The target was a bacterial acetyltransferase: MSVIDEKLQRFENIIFSDVDSKVNATIEEADRYKENALSEHHEQIMDKYFDYEIKGCFEDLFQHESLDGMNFVLSMGDISIREKLYRKIVNKGGIIPTLIHPTAIVSKRAQIGNGVMILPQSIVQADAKIGDNTVITMNSTVSHASMIGCHCFISGHCIIGAYVEIEDRVHIGQGVTIVSGAVNIIGENSVLGAGSVLRNDIKPNSIYLGNPARFVKRNE

The starting binder was a nanobody, numbered sequentially along its chain: QVQLQESGGGLVQAGGSLRLSCAASGSISDDYRVGWYRQAPGKQRELVAHSWMSDYTNYADSVKGRFTISRDNAKNTVYLQMNSLKPEDTAVYYCNAKDFGRSGERDNYWGQGTQVTVSS

Modelled complex:
Amino acid sequence: MSVIDEKLQRFENIIFSDVDSKVNATIEEADRYKENALSEHHEQIMDKYFDYEIKGCFEDLFQHESLDGMNFVLSMGDISIREKLYRKIVNKGGIIPTLIHPTAIVSKRAQIGNGVMILPQSIVQADAKIGDNTVITMNSTVSHASMIGCHCFISGHCIIGAYVEIEDRVHIGQGVTIVSGAVNIIGENSVLGAGSVLRNDIKPNSIYLGNPARFVKRNE
Amino acid sequence: QVQLQESGGGLVQAGGSLRLSCAASGSISDDYRVGWYRQAPGKQRELVAHSWMSDYTNYADSVKGRFTISRDNAKNTVYLQMNSLKPEDTAVYYCNAKDFGRSGERDNYWGQGTQVTVSS
Repeated sequence: MSVIDEKLQRFENIIFSDVDSKVNATIEEADRYKENALSEHHEQIMDKYFDYEIKGCFEDLFQHESLDGMNFVLSMGDISIREKLYRKIVNKGGIIPTLIHPTAIVSKRAQIGNGVMILPQSIVQADAKIGDNTVITMNSTVSHASMIGCHCFISGHCIIGAYVEIEDRVHIGQGVTIVSGAVNIIGENSVLGAGSVLRNDIKPNSIYLGNPARFVKRNE
Repeated sequence: QVQLQESGGGLVQAGGSLRLSCAASGSISDDYRVGWYRQAPGKQRELVAHSWMSDYTNYADSVKGRFTISRDNAKNTVYLQMNSLKPEDTAVYYCNAKDFGRSGERDNYWGQGTQVTVSS
């Protein structure tokens, strides 16, 4: 908490991205950052959201040739929107810092990428790897030596077993259990529905649900 | 920037062995996840094996105990040793190198593929 506040106090132009429901979902955790918000839709811009001034929309932002020297926090949870914005911002030289809540327990042996968010009371064990722009929401565990790709969203109260590979753009629903020794890989662009218990691999572009989790349909 | 070139494919009888090679025209660091995928006609590309940080390997269930992935960093080369080959192993095999955990302009590289045909 204080370490994050100290780092971000030097950046006057940290910009939140979406004042709709997704900006609302993460502002409580970002309220220590003295920064301005942006709206995805210019016509829907509020003057303020909580105590943050809304500076414009992403269309205005991306008219700049360079975002060098600017820091951003992506507060939305939609994976496709997070990935799109992350890539645009970084390609133009913008910085998206990693934010780790002080109550999270992150092993010194873990490798944490850029623009990662690790929310309260989450655990990241030894030799785990977390890819860029991935969000691990509150009270979730990434067991040892598991590798999570980029642009993933791990909902609250999940247990990700050891030695599991989760590829890019995977959404793990709330209260999911991924069983150690039974799961090796969760394929890219897949969804594991809330409350599921996974005991086998997931192919790419798939939606699984249940206990035991079963294929429901393609994720298009 | 990395370019990948596979070799070692061909025709082999069931129960036989082949060794695929993938030469990289650029340094692949230990941070790269390297692997082999395969695609049979009319099917989606599927994982065969991954290797990461020299200690981590992952195999598709259908090839466990028969296939071995390895890496020679000095030669910038990735290998797939395929033993006890079956007709269902027939596919085009692709080499892959991914800068795992990084999202950038060029974070994923594929070779052109090499055909493996296993006759019954």

All structures and binding changes described here were computed predictions, not laboratory measurements.

The Y56L mutant was predicted to bind far less tightly than the starting design. The binder's Tyr56, in CDR2, had rested against target Met147, and with leucine the complex could not be modelled reliably. A smaller, branched side chain may have been a poor substitute for the flat ring.

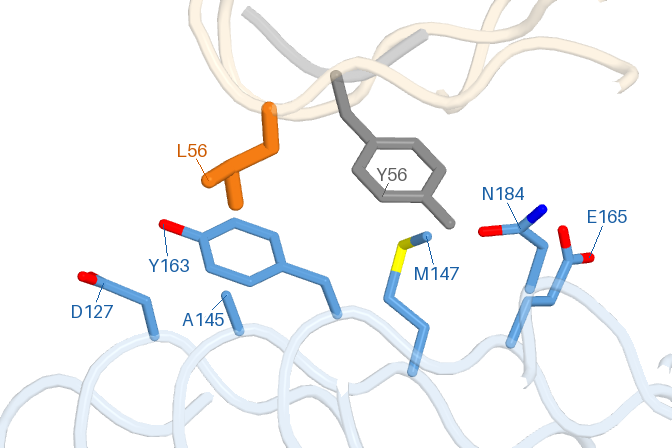
Y56L near target Met147, Tyr163 and Glu165, with the old side chain in gray, the new one in orange and target residues in blue. Dashes in these pictures mark polar contacts in a single prediction; some don't hold up in repeat predictions, and the text doesn't count them.

The K98V mutant was a much weaker predicted binder than the starting design. Lys98, in the binder's CDR3, had formed a salt bridge with target Asp168. Short, uncharged valine could not replace that pairing, and no dependable binding pose emerged.

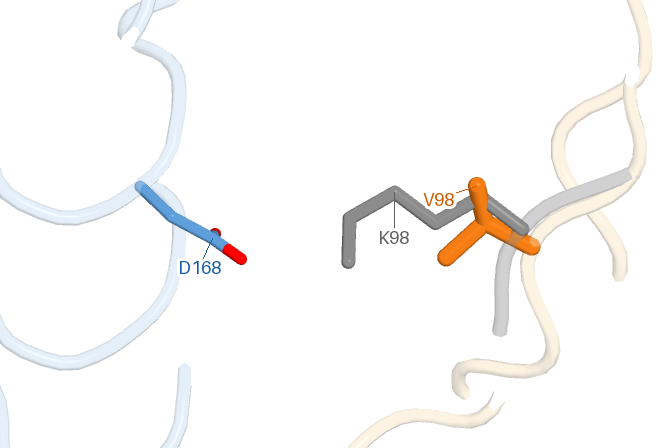
K98V laid onto the earlier design's pose, beside target Asp168.

For M53L with F100W, predicted affinity was far lower. The binder's Met53 had no stable target contact, but Phe100 lay against target Met147, Ile148, Gly149 and Glu165. The mutant's placement was uncertain. Tryptophan may have been too bulky for that patch, although the two swaps were not tested separately.

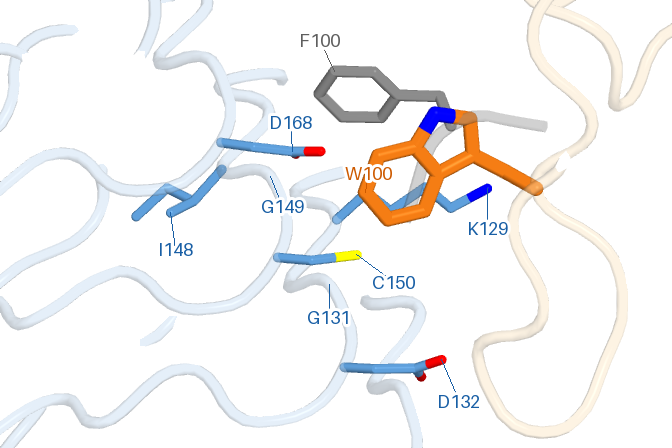
F100W laid onto the earlier design's pose, near target Lys129, Ile148 and Gly149.

When G101N was introduced, modelled binding loosened, leaving the starting design as the current lead. Gly101 in CDR3 had made a backbone-to-backbone hydrogen bond with target Asp132. Asparagine could in principle keep such a bond, and without a trustworthy pose the cause remained unclear.

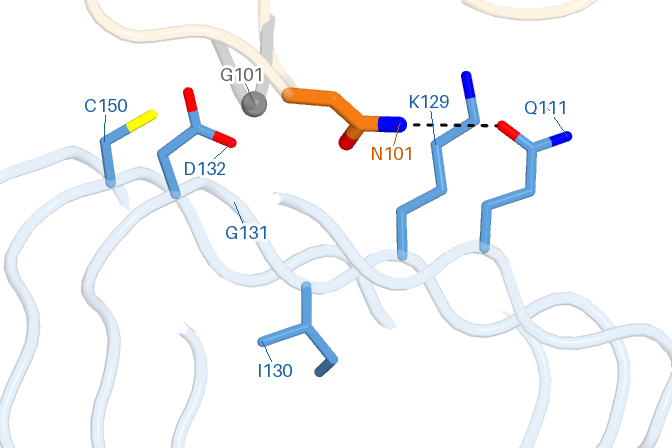
G101N near target Gln111, Lys129, Ile130 and Asp132.

Owing to M53Q, the complex was predicted to strengthen, and this mutant became the current lead. Neither methionine nor the more polar glutamine touched the target consistently from this CDR2 position, so the contacts did not explain the gain.

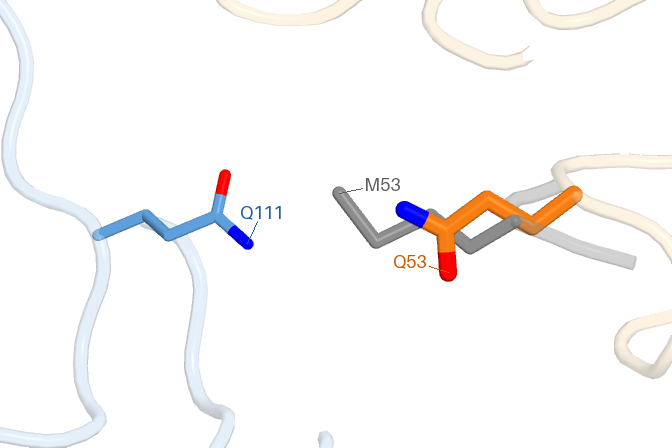
M53Q shown with target Gln111.

The G104W mutant was expected to bind far less tightly than the current lead. The backbone of Gly104, in CDR3, had hydrogen-bonded to target Arg87, whereas the mutant found no convincing position on the target. The loop may have needed glycine's small size or its unusual backbone freedom.

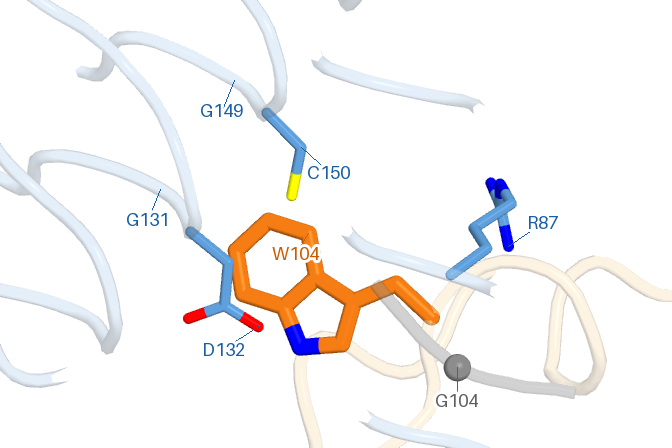
G104W laid onto the earlier design's pose, near target Arg87, Asp132 and Cys150.

The mutant combining F100V and G104A was a far weaker predicted binder than the current lead. Valine removed the binder's ring from the patch around target Met147, while alanine added a methyl group to the residue that had bonded to target Arg87. The pose was unreliable, and either swap or both could have been responsible.

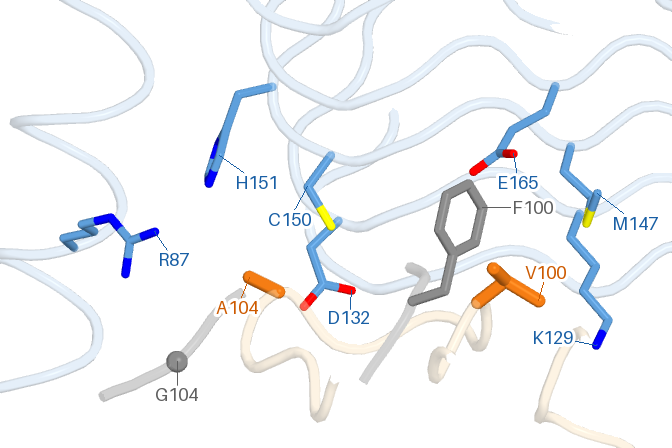
F100V and G104A with target Arg87, Lys129, Asp132 and Met147.

For W52F with G101F, computed affinity was higher, and both swaps joined M53Q in the current lead. The binder's Phe52 touched target Lys129 and Met147, as tryptophan had. Phe101 kept the backbone bond to target Asp132 and added packing against Gln111, Lys129 and Ile130. Elsewhere, binder Tyr56 gained a hydrogen bond to target Lys129, Phe100 lost its backbone bond to that lysine and its contact with target Glu165, and Ser103 left target Tyr86. The surface newly covered by Phe101 plausibly helped, but neither swap was tried alone.

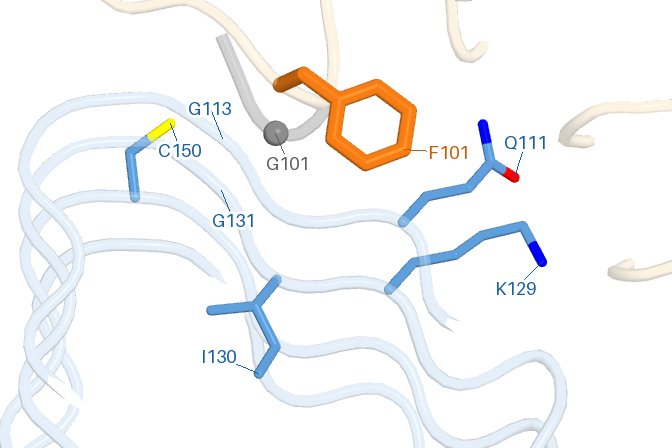
G101F near target Gln111, Lys129 and Ile130.

Introducing N58Y tightened predicted binding, and the swap was carried into the current lead. Asn58 in CDR2 had only grazed target Asn184, whereas tyrosine settled against both Asn184 and Ile185. Its larger ring probably reached nonpolar surface that asparagine had left uncovered.

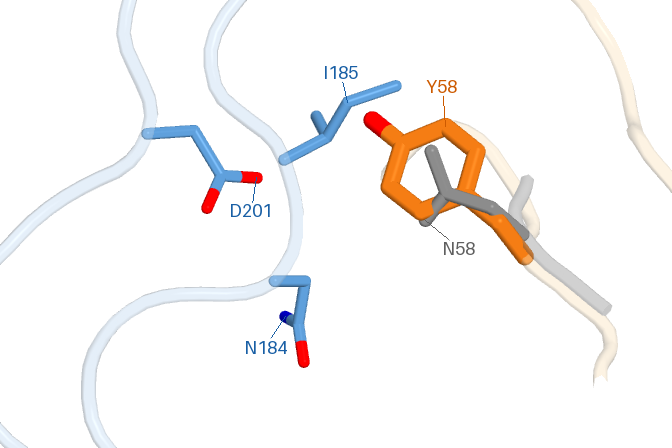
N58Y with target Asn184, Ile185 and Asp201.

With G104D, the modelled complex weakened sharply. Asp104 made no lasting target contact, and the backbone bond from this position to target Arg87 disappeared. The binder's Asp107 also lost its salt bridge to Arg87, while Ser103 now reached that arginine through a backbone bond. A negative charge near arginine might have seemed attractive, but replacing glycine apparently disturbed the loop around it.

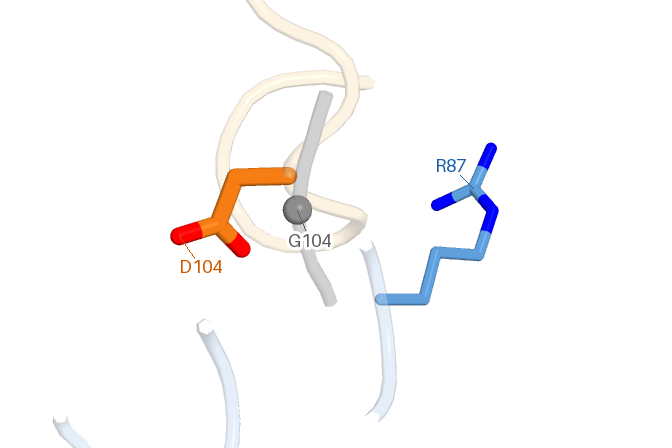
G104D shown with target Arg87.

The S103Y mutant was predicted to bind much less tightly than the current lead. Ser103 in CDR3 had hydrogen-bonded to target Arg87 and His151, with a backbone bond to Asp132. Tyrosine bonded to target Glu83 and Arg87 and still touched Cys150 and His151, but gave up the bonds to His151 and Asp132. The binder's Gly104 and Asp107 also lost their hold on Arg87, although Gln53 gained a bond to target Gln111. The large ring seemed to disrupt a network that serine had fitted.

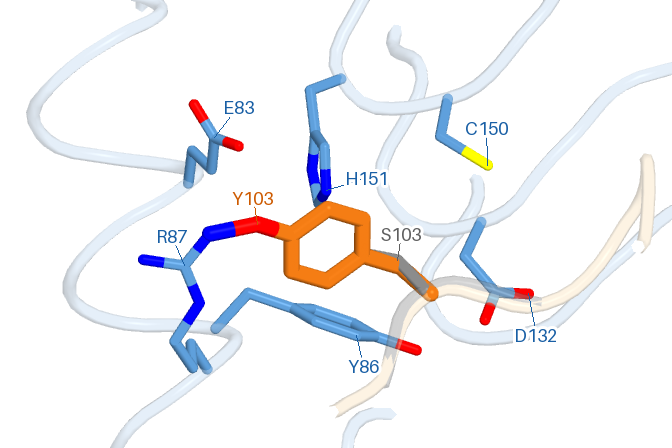
S103Y among target Glu83, Arg87, Asp132 and His151.

The mutant carrying Y32N and Y58K was a weaker predicted binder than the current lead. Position 32 in CDR1 had no persistent target contact before or after. Lys58 still lay against target Asn184 and Ile185, and added hydrogen bonds to Asn184 and the Tyr163 backbone. These may not have made up for the lost ring, though an indirect effect of Y32N could not be excluded.

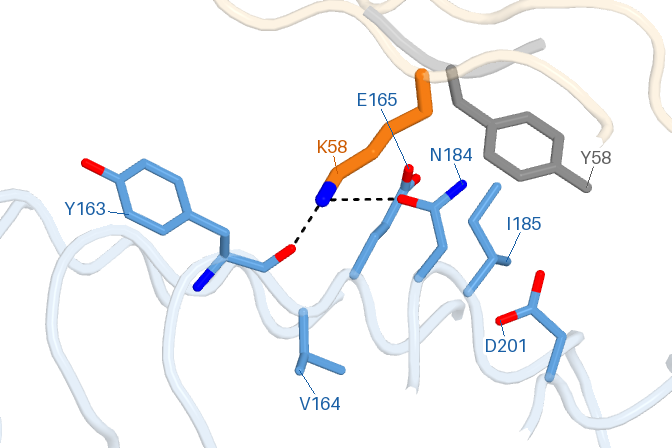
Y58K near target Tyr163, Asn184 and Ile185.

For K98R, predicted affinity fell far below that of the current lead. Arginine preserved the salt bridge to target Asp168, and binder Tyr56 gained contacts with target Ala145 and Tyr163. Further along CDR3, however, Gly104 and Asp107 lost their links to target Arg87, and Ser103 traded its bond to that residue for a backbone one. Charge alone was evidently insufficient, perhaps because arginine's broader tip shifted the loop.

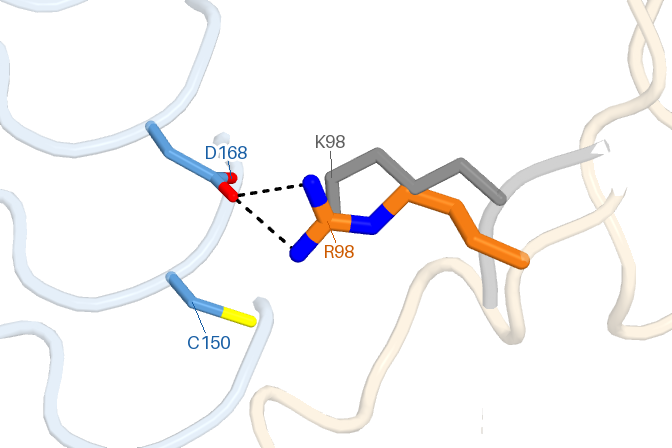
K98R beside target Cys150 and Asp168.

When Y58R was introduced, computed binding became looser. The binder's Arg58 stayed against target Asn184 and Ile185, adding a salt bridge to Glu165 and a hydrogen bond to the Asn184 backbone. As with lysine, extra polar contacts brought no net benefit, suggesting that this surface suited an aromatic ring better than a flexible, charged chain.

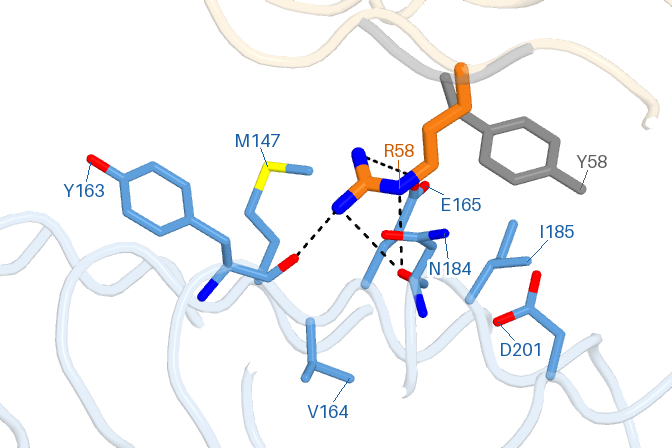
Y58R near target Glu165, Asn184 and Ile185.

Owing to K98G, the complex was expected to weaken. Glycine lost the salt bridge to target Asp168, and the binder's Gly104 and Asp107 again released target Arg87, while Gln53 gained a bond to target Gln111. Lysine therefore seemed to support the loop as well as supply charge. The contacts did not explain why glycine cost less than arginine.

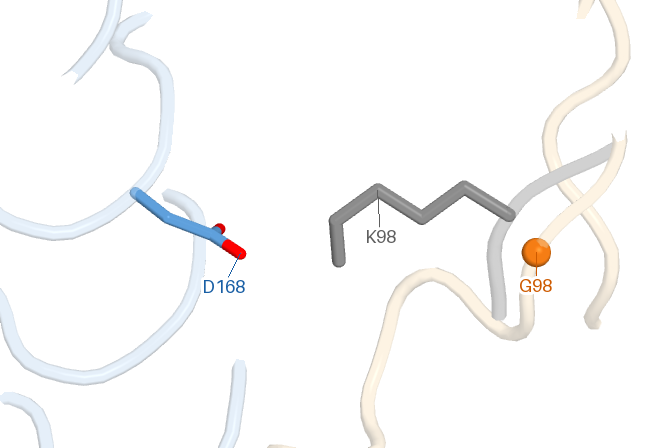
K98G shown with target Asp168.

The F101K mutant was predicted to bind less tightly than the current lead. Lys101 kept the backbone bond to target Asp132 and both touched and hydrogen-bonded to Gln111, but no longer covered Lys129 or Ile130. The binder's neighboring Phe100 exchanged its contact with target Lys129 for one with Glu165. Lost ring packing was a likely cause, possibly compounded by placing a positive charge near Lys129.

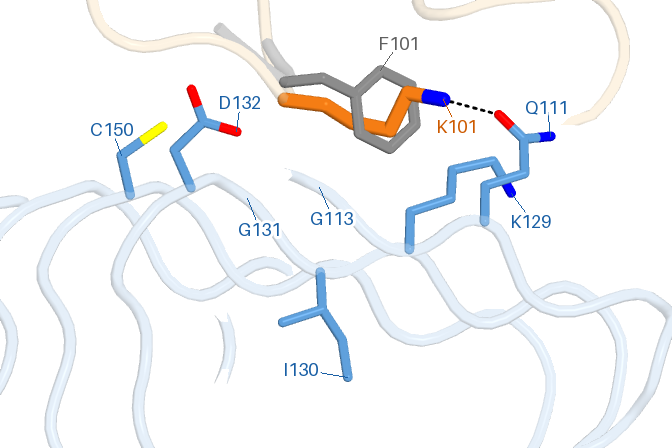
F101K near target Gln111, Lys129, Ile130 and Asp132.

The best design overall carried W52F, M53Q, N58Y and G101F, had a confidently modelled interface, and was predicted to bind far better than the start: QVQLQESGGGLVQAGGSLRLSCAASGSISDDYRVGWYRQAPGKQRELVAHSFQSDYTYYADSVKGRFTISRDNAKNTVYLQMNSLKPEDTAVYYCNAKDFFRSGERDNYWGQGTQVTVSS

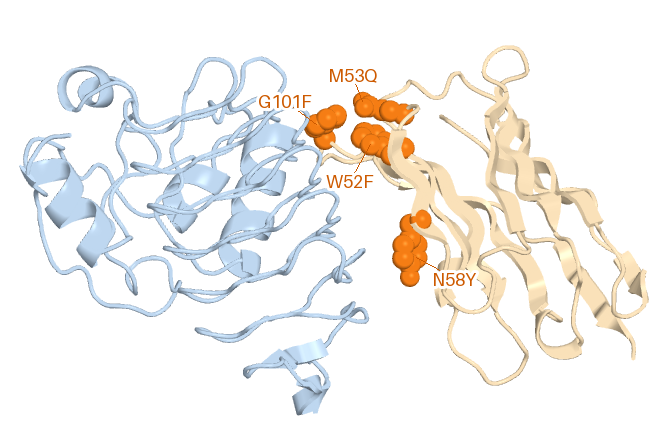
The whole final complex, with the target in pale blue, the binder in pale orange and side chains that differ from the start as orange spheres.

Taken together, the predictions favored aromatic side chains laid over the target's loops. The binder's Phe52, Tyr56 and Phe100 gathered around target Met147, Tyr58 covered target Asn184 and Ile185, and Phe101 covered target Gln111, Lys129 and Ile130 while its backbone bonded to Asp132. Polar partners met the target's acidic residues: lysine at binder position 98 paired with Asp168, and the unvaried Arg33 and His50 engaged Glu165, with Arg33 also reaching Glu167. Glutamine was preferred to methionine at 53, for no evident structural reason.

Near target Arg87, the predictions favored a compact CDR3, with serine at 103, glycine at 104 and an intact salt bridge from Asp107. They argued against enlarging 103 or 104, replacing Lys98 even with arginine, and trading the rings at 56, 58 or 101 for aliphatic or charged chains, even where those offered new hydrogen bonds or a salt bridge.